Mutating a nanobody against a bacterial SnoaL-like protein

An aspartate on a short loop between two helices marks this site on a bacterial SnoaL-like domain-containing protein. Polar and acidic side chains surround it, with a small hydrophobic patch nearby. The structures here are computed, and every effect on binding is a prediction drawn from them, not a measurement.

Target sequence: MSMENQKDITLQFNEAITNQDIDGLAVLMTDDHVFIDSANTEFRGKDKALQAWQGFFEAFPEYKNVFDQVEAKTDTVVILGHSICPSNKELDGPAIWTAKVEGDKLAEWRVYEDTSENRKKLGIAG

Starting nanobody: QVQLQESGGGLVQAGGSLRLSCAVSGSISSLLNVGWYRQAPGKQREFVASIYSTGRTLYRDSVKGRFTISRDNAKNTVYLQMNSLKPEDTAVYYCNARLPPSSRTRGGERYWGQGTQVTVSS

Structure prediction before any mutation:
Amino acid sequence: MSMENQKDITLQFNEAITNQDIDGLAVLMTDDHVFIDSANTEFRGKDKALQAWQGFFEAFPEYKNVFDQVEAKTDTVVILGHSICPSNKELDGPAIWTAKVEGDKLAEWRVYEDTSENRKKLGIAG
Amino acid sequence: QVQLQESGGGLVQAGGSLRLSCAVSGSISSLLNVGWYRQAPGKQREFVASIYSTGRTLYRDSVKGRFTISRDNAKNTVYLQMNSLKPEDTAVYYCNARLPPSSRTRGGERYWGQGTQVTVSS
């Protein structure tokens, strides 16, 4: 799996999130896809992950992710950036994401709070 | 208010090509995304392709490599070039557009065209 391919799939996934494109997300997920939010809640399986995204888009229709740095490592893409969500301060600010790609699809999408502990855990400078 | 007008459907032999157009009555640059969906008789409507405001595109697996979505912002038109058509591509094809949500409307609005029939004969 090339690092460029992993980045491209991750960027496609983020574009689908920003566009609230449930059908696009479904195309980009493996059947056993897992979504893990910043509270470590796991949504295992494509159908459960899509239901979670559907509810999230309905609750926060202005939500966007901005990727500032995207770095592919051996089996994980690590993303530094921030989210924009004026209606909810908890979703409006710095964040870290990781993605695990299998073939041309995402097997895992995970969100972390941008803390020094999480940066150290994920091998991020600063 | 956004209105979508599809054109370019018709009857074509397997292996042939068609180009669908979706004319947008408003500014295409104000839309979140534009996409194509299709529905065959007795089946659920299914996603075919999307093009986002950034220019990124996304395709259903079964059409990837055969279909190409594109847009012309100056003409406010989105295209679906369909090559190597197969009988299983037979369906009514719908253009779909999504407006960005606003602080006063929690969900973005989706608009659909009337559909254009594509029939692929063997």

Numbering runs sequentially along each chain, not by an antibody scheme. At the start, the binder's CDR2 loop lies across the target's helices, with its Tyr52 hydrogen-bonded to target Asp21. CDR1 meets target Asn19, CDR3 reaches target Pro61, and the framework contacts target Asp23, Val27 and Lys105. All mutations are in the binder, and each mutant is made from the running best and compared with it.

What does p.Leu32His/p.Leu58Ile do to the starting design? The modelled interface improves, and this mutant becomes the running best. In CDR1, His32 rests against target Asn19 as leucine did. In CDR2, Ile58 keeps leucine's contacts with target Gly24 and Leu28 and adds Gln12, although binder Tyr52 loses contact with target Ala16. Isoleucine's branching may fit better here, but either mutation could be responsible.

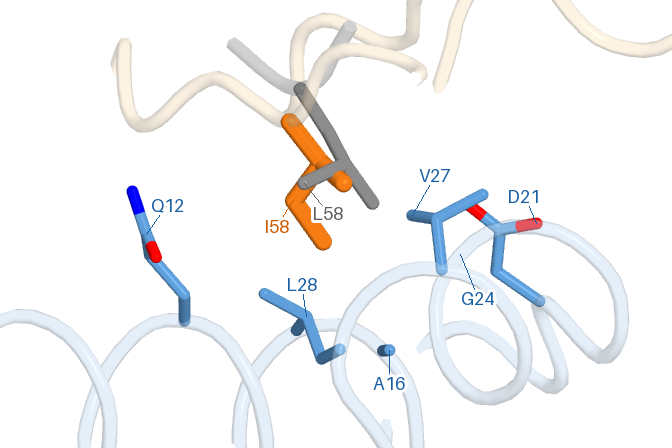
Binder p.Leu58Ile is shown near target Gln12, Gly24 and Leu28, with the old side chain gray, the new one orange and target residues blue. These views use one predicted model apiece and draw its polar contacts as dashes; the text follows the consensus of the predictions, so the two can differ.

How does p.Arg98Lys/p.Arg106Leu fare in CDR3? It ranks far lower, and the model cannot place it reliably. Binder Arg98 only grazes target Asn19 and Gln20, whereas binder Arg106 lies against target Pro61 and hydrogen-bonds to the Ala59 backbone. Leucine's side chain cannot make that bond, which may explain part of the drop.

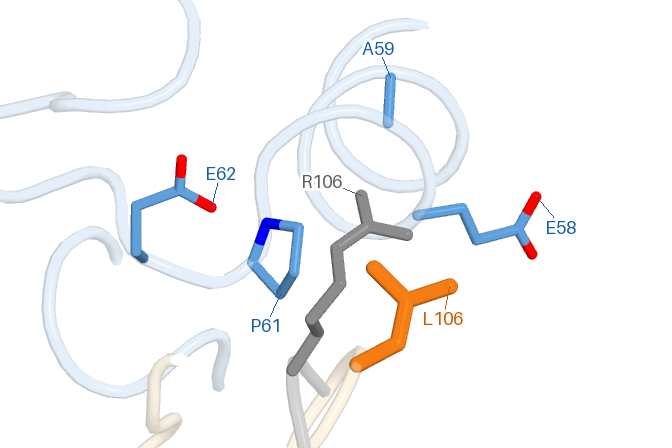
Binder p.Arg106Leu is shown near target Ala59 and Pro61.

What follows from p.Tyr52Leu/p.Pro101Gly? The mutant is far less likely to bind, by the model, and has no dependable placement. Besides bonding to target Asp21, binder Tyr52 covers target Glu15 and Asn19, and leucine has neither its flat ring nor its hydroxyl. Glycine may also loosen CDR3 where binder Pro101 meets target Pro61.

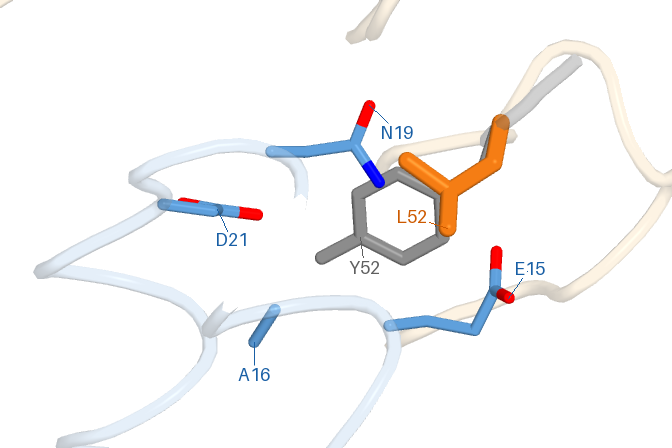
Binder p.Tyr52Leu, overlaid on the earlier pose, is shown with target Glu15, Asn19 and Asp21.

Where does p.His32Pro/p.Tyr52Arg/p.Arg98Ser rank? It ranks far worse, with its binding position unresolved. Arginine might seem to suit target Glu15 and Asp21, but a flexible charged chain probably cannot stand in for the ring of binder Tyr52. Proline could also distort CDR1 beside target Asn19, and serine at 98 has little reach.

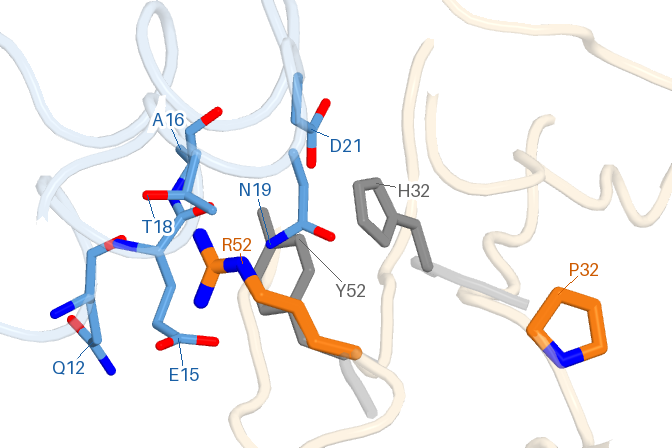
Binder p.Tyr52Arg and p.His32Pro, overlaid on the earlier pose, are shown with target Glu15, Asn19 and Asp21.

And p.Tyr52Arg/p.Pro101Leu? It is predicted to bind far more weakly, again without a trustworthy pose. Leucine keeps position 101 hydrophobic but gives up proline's rigidity beside target Pro61. Since arginine at 52 now fares badly with different partners, suspicion falls on the missing tyrosine.

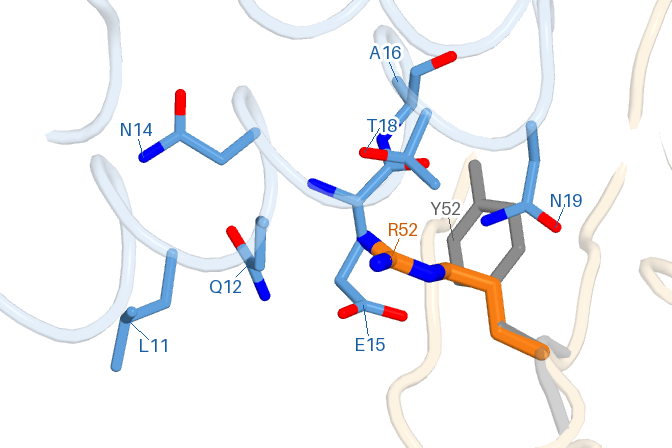
Binder p.Tyr52Arg, overlaid on the earlier pose, is shown with target Glu15, Ala16 and Asn19.

What is the effect of p.Tyr52Val/p.Tyr59Glu/p.Ser103Tyr? The modelled interface deteriorates sharply, and no clear arrangement emerges. In the running best, binder Tyr59 only brushes target Val27 and binder Ser103 has no lasting contact. The likelier cause is valine, which is short and cannot bond to target Asp21, although glutamate also adds negative charge near an acidic site.

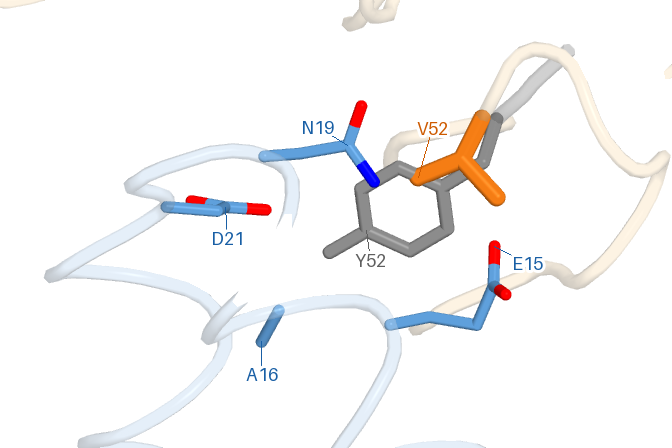
Binder p.Tyr52Val, overlaid on the earlier pose, is shown with target Glu15, Asn19 and Asp21.

How does p.Ser50Ala/p.Tyr52Phe/p.Gly107Phe compare? It ranks far lower and cannot be positioned with confidence. Binder Ser50 and Tyr52 both hydrogen-bond to target Asp21, and this mutant removes both hydroxyls while keeping the ring. That may leave the carboxylate covered but short of partners. Phenylalanine could also crowd CDR3 where binder Gly107 skims target Gln20 and Pro61.

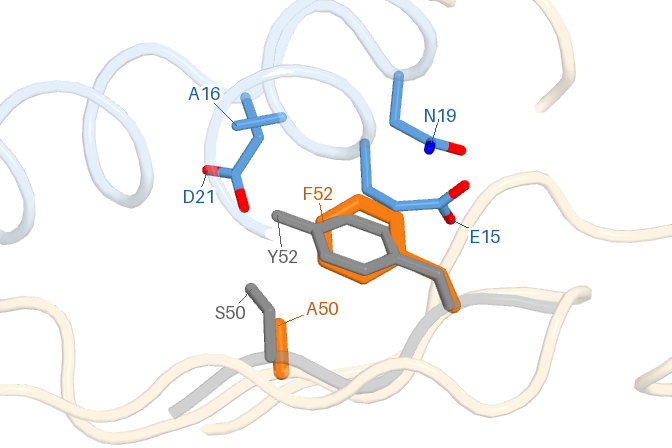
Binder p.Tyr52Phe and p.Ser50Ala, overlaid on the earlier pose, are shown with target Asn19 and Asp21.

What happens with p.Thr54Leu/p.Ile58Leu/p.Ser103His? Binding becomes far less likely, by the model, and the pose is uncertain. Leucine at 54 cannot keep threonine's hydrogen bond to target Glu15, while position 58 gives up the isoleucine that reaches target Gln12. Binder Ser103 has no regular contact to lose. The starting design also carries Leu58, so that reversion seems an incomplete explanation.

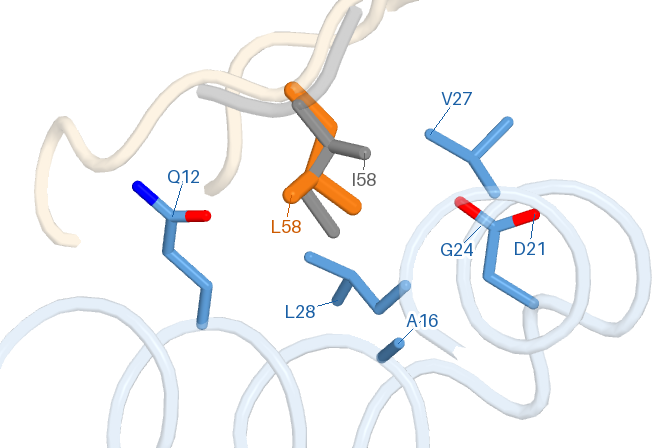
Binder p.Ile58Leu is shown near target Gln12, Gly24 and Leu28.

What about p.Ile58Leu/p.Leu99Pro/p.Arg106Lys? This mutant ranks far worse. Binder Leu58 keeps target Gly24 and Leu28 and gains Val27 but loses Gln12, as does the backbone hydrogen bond from binder Thr57. Binder Lys106 merely grazes target Glu58, giving up arginine's hold on Ala59 and Pro61. Position 99 makes no consistent contact either way, though proline could reshape CDR3. A new salt bridge from binder Arg56 to target Glu15 apparently does not compensate.

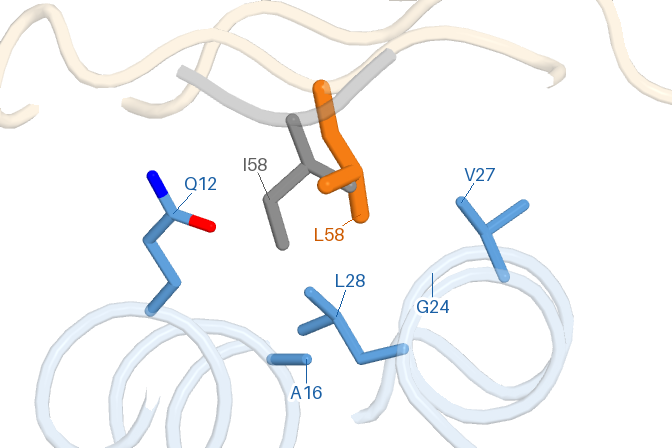
Binder p.Ile58Leu is shown near target Gln12, Val27 and Leu28.

How does the model judge p.Arg56Met/p.Ile58Phe? It is predicted to bind more tightly and becomes the running best. Binder Phe58 retains target Gln12, Gly24 and Leu28 and adds Ala16 and Val27. A broad ring plausibly suits this patch, where glycine and alanine leave room. Binder Met56 lies along target Gln12 and Glu15 but loses arginine's contact with Leu11. The gain belongs to the pair, and comes despite binder Ser50 losing its bond to target Asp21 and binder Thr54 its bond and packing with target Glu15.

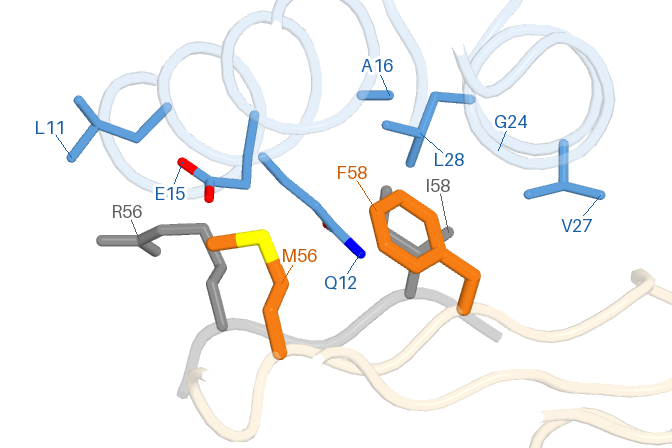
Binder p.Ile58Phe and p.Arg56Met are shown with target Gln12, Glu15, Ala16, Gly24, Val27 and Leu28.

What does p.Thr57Leu/p.Tyr59Leu/p.Ser102Phe bring? The modelled interface deteriorates. Binder Leu57 keeps the backbone hydrogen bond to target Gln12, and binder Leu59 brushes target Val27 as tyrosine did. Binder Phe102 extends serine's faint contact with target Pro61 to Glu62 and Lys64, charged neighbours that may suit it poorly. The contacts offer no clear cause.

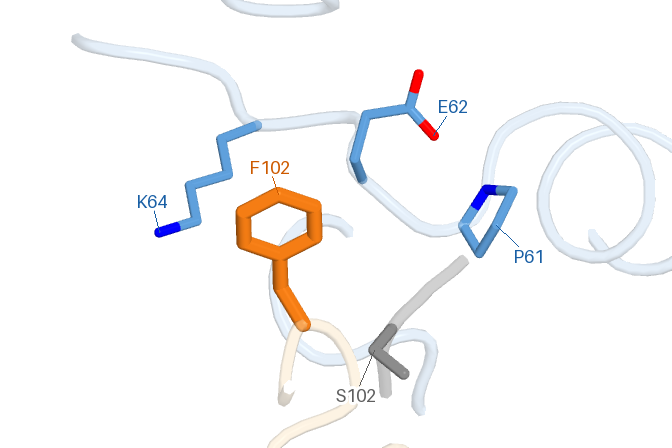
Binder p.Ser102Phe, with the old binder overlaid on the new pose, is shown near target Pro61, Glu62 and Lys64.

How does p.Tyr59His/p.Arg98Ile/p.Ser102Thr turn out? It ranks far lower, and the model settles on no convincing pose. In the present running best, binder Arg98 forms a salt bridge with target Asp21, and isoleucine offers that polar spot neither charge nor a hydrogen bond. This seems the likeliest cause, since binder Tyr59 and Ser102 only skim the target.

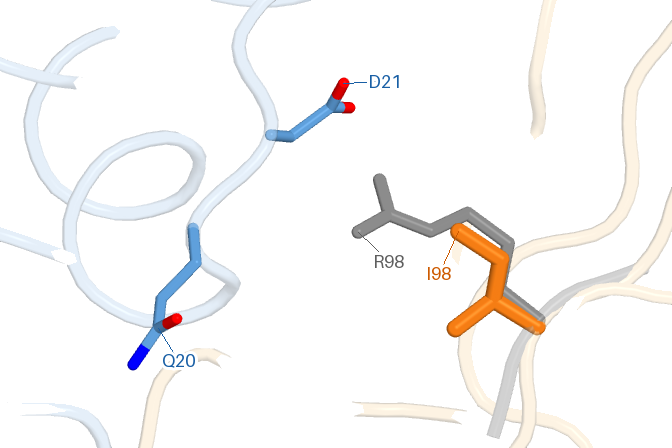
Binder p.Arg98Ile, overlaid on the earlier pose, is shown with target Gln20 and Asp21.

Where does p.Thr54Ser/p.Arg98Tyr/p.Ser103Thr stand? It is less likely to bind, by the model. Binder Tyr98 trades the salt bridge with target Asp21 for glancing contact with Asn19 and Gln20. Binder Ser54 and Thr103 lose their predecessors' light touches on target Glu15 and Pro61, respectively. The drop may reflect contacts surrendered with little in return.

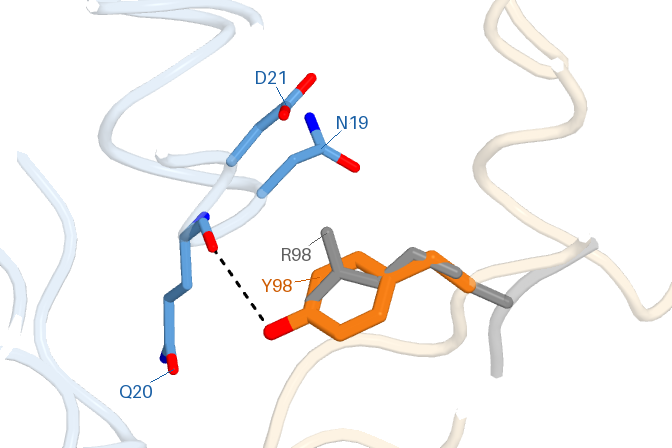
Binder p.Arg98Tyr is shown near target Asn19, Gln20 and Asp21.

What comes of p.Tyr52Lys/p.Ser102Trp? It is predicted to bind far more weakly, with no reliable placement. Binder Tyr52 now covers target Ala16 again, along with Glu15, Asn19 and Asp21. Lysine complements the acids in charge but probably not in shape. Tryptophan also adds bulk where binder Ser102 just reaches target Pro61.

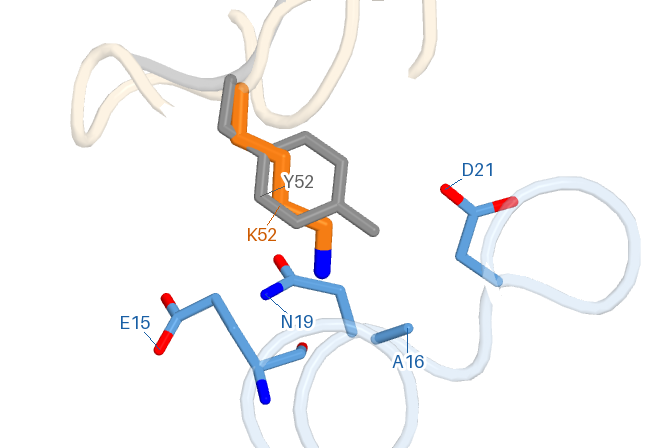
Binder p.Tyr52Lys, overlaid on the earlier pose, is shown with target Glu15, Ala16, Asn19 and Asp21.

What does p.Thr57Val/p.Arg110Lys change? The mutant ranks worse. Binder Val57 preserves the backbone hydrogen bond to target Gln12, but in CDR3, Lys110 loses arginine's salt bridge with target Asp23. Lysine has the same charge but is shorter and lacks the broad guanidinium group, which may account for the loss.

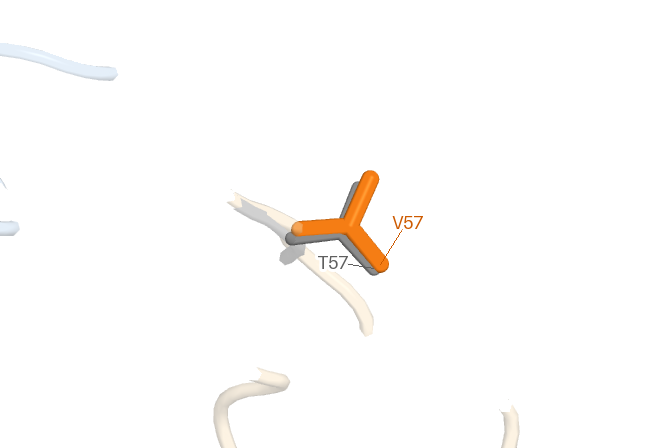
Binder p.Thr57Val is shown with no target residue near enough to draw.

How does p.His32Tyr/p.Tyr59Ile/p.Arg98Tyr perform? The modelled interface improves, making this the running best. Binder Tyr32 drops histidine's hydrogen bond to target Asn19, and binder Ile59 still only brushes target Val27. Binder Tyr98 gives up the salt bridge with target Asp21 but this time bonds to the Asn19 backbone. Binder Asn33 gains a hydrogen bond to target Asn19, binder Pro100 settles against that same residue, and binder Arg104 bonds to the target's Ala59 backbone. Because Tyr98 also appears in a lower-ranked mutant, the gain probably depends on the combination and how the loops settle.

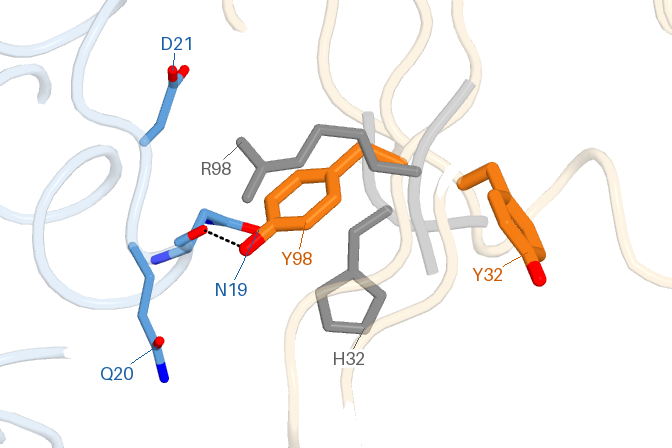
Binder p.Arg98Tyr and p.His32Tyr are shown with target Asn19, Gln20 and Asp21.

This mutant is the best overall. It carries p.Leu32Tyr/p.Arg56Met/p.Leu58Phe/p.Tyr59Ile/p.Arg98Tyr relative to the start, ranks far higher, and has a confidently predicted interface.

Final nanobody: QVQLQESGGGLVQAGGSLRLSCAVSGSISSLYNVGWYRQAPGKQREFVASIYSTGMTFIRDSVKGRFTISRDNAKNTVYLQMNSLKPEDTAVYYCNAYLPPSSRTRGGERYWGQGTQVTVSS

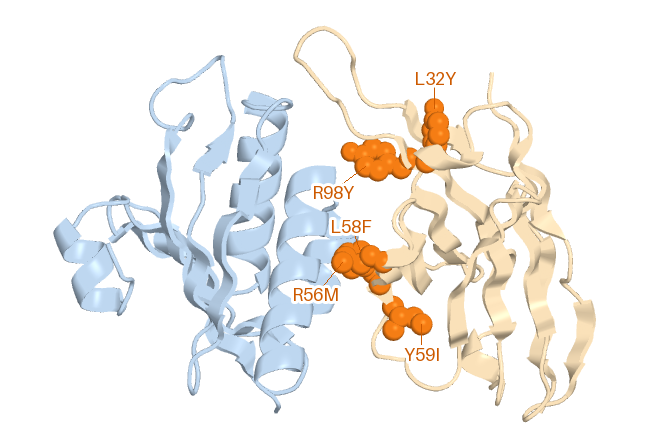
The whole final complex shows the target in pale blue, the binder in pale orange and side chains that differ from the start as orange spheres.

For this target, the predictions favor a tyrosine at binder position 52, lying over target Glu15, Ala16 and Asn19 and bonding to Asp21. Every mutant replacing it ranks far worse, though each has other mutations too. They also favor an aromatic ring at 58 across the target's Ala16, Gly24, Val27 and Leu28 patch, paired with methionine at 56, while the backbone at 57 bonds to target Gln12.

The polar rim appears to want well-placed partners. Binder Asn33, Tyr98 and Pro100 surround target Asn19, binder Pro101 meets target Pro61, and binder Arg104 bonds to target Ala59, Glu62 and Ser87. In the framework, binder Tyr37 and Phe47 cover target Asp23 and Val27, while binder Asp61 and Lys64 pair with target Lys105 and Asp104, respectively.

With the caveat that no mutation is tested alone, the predictions favor keeping binder Pro101, Arg106 and Arg110, and avoiding isoleucine at 98 and bulky rings at 102 or 103. Above all, they discourage trading fit for charge: acidic as this site is, no mutant that introduces lysine or arginine ranks higher.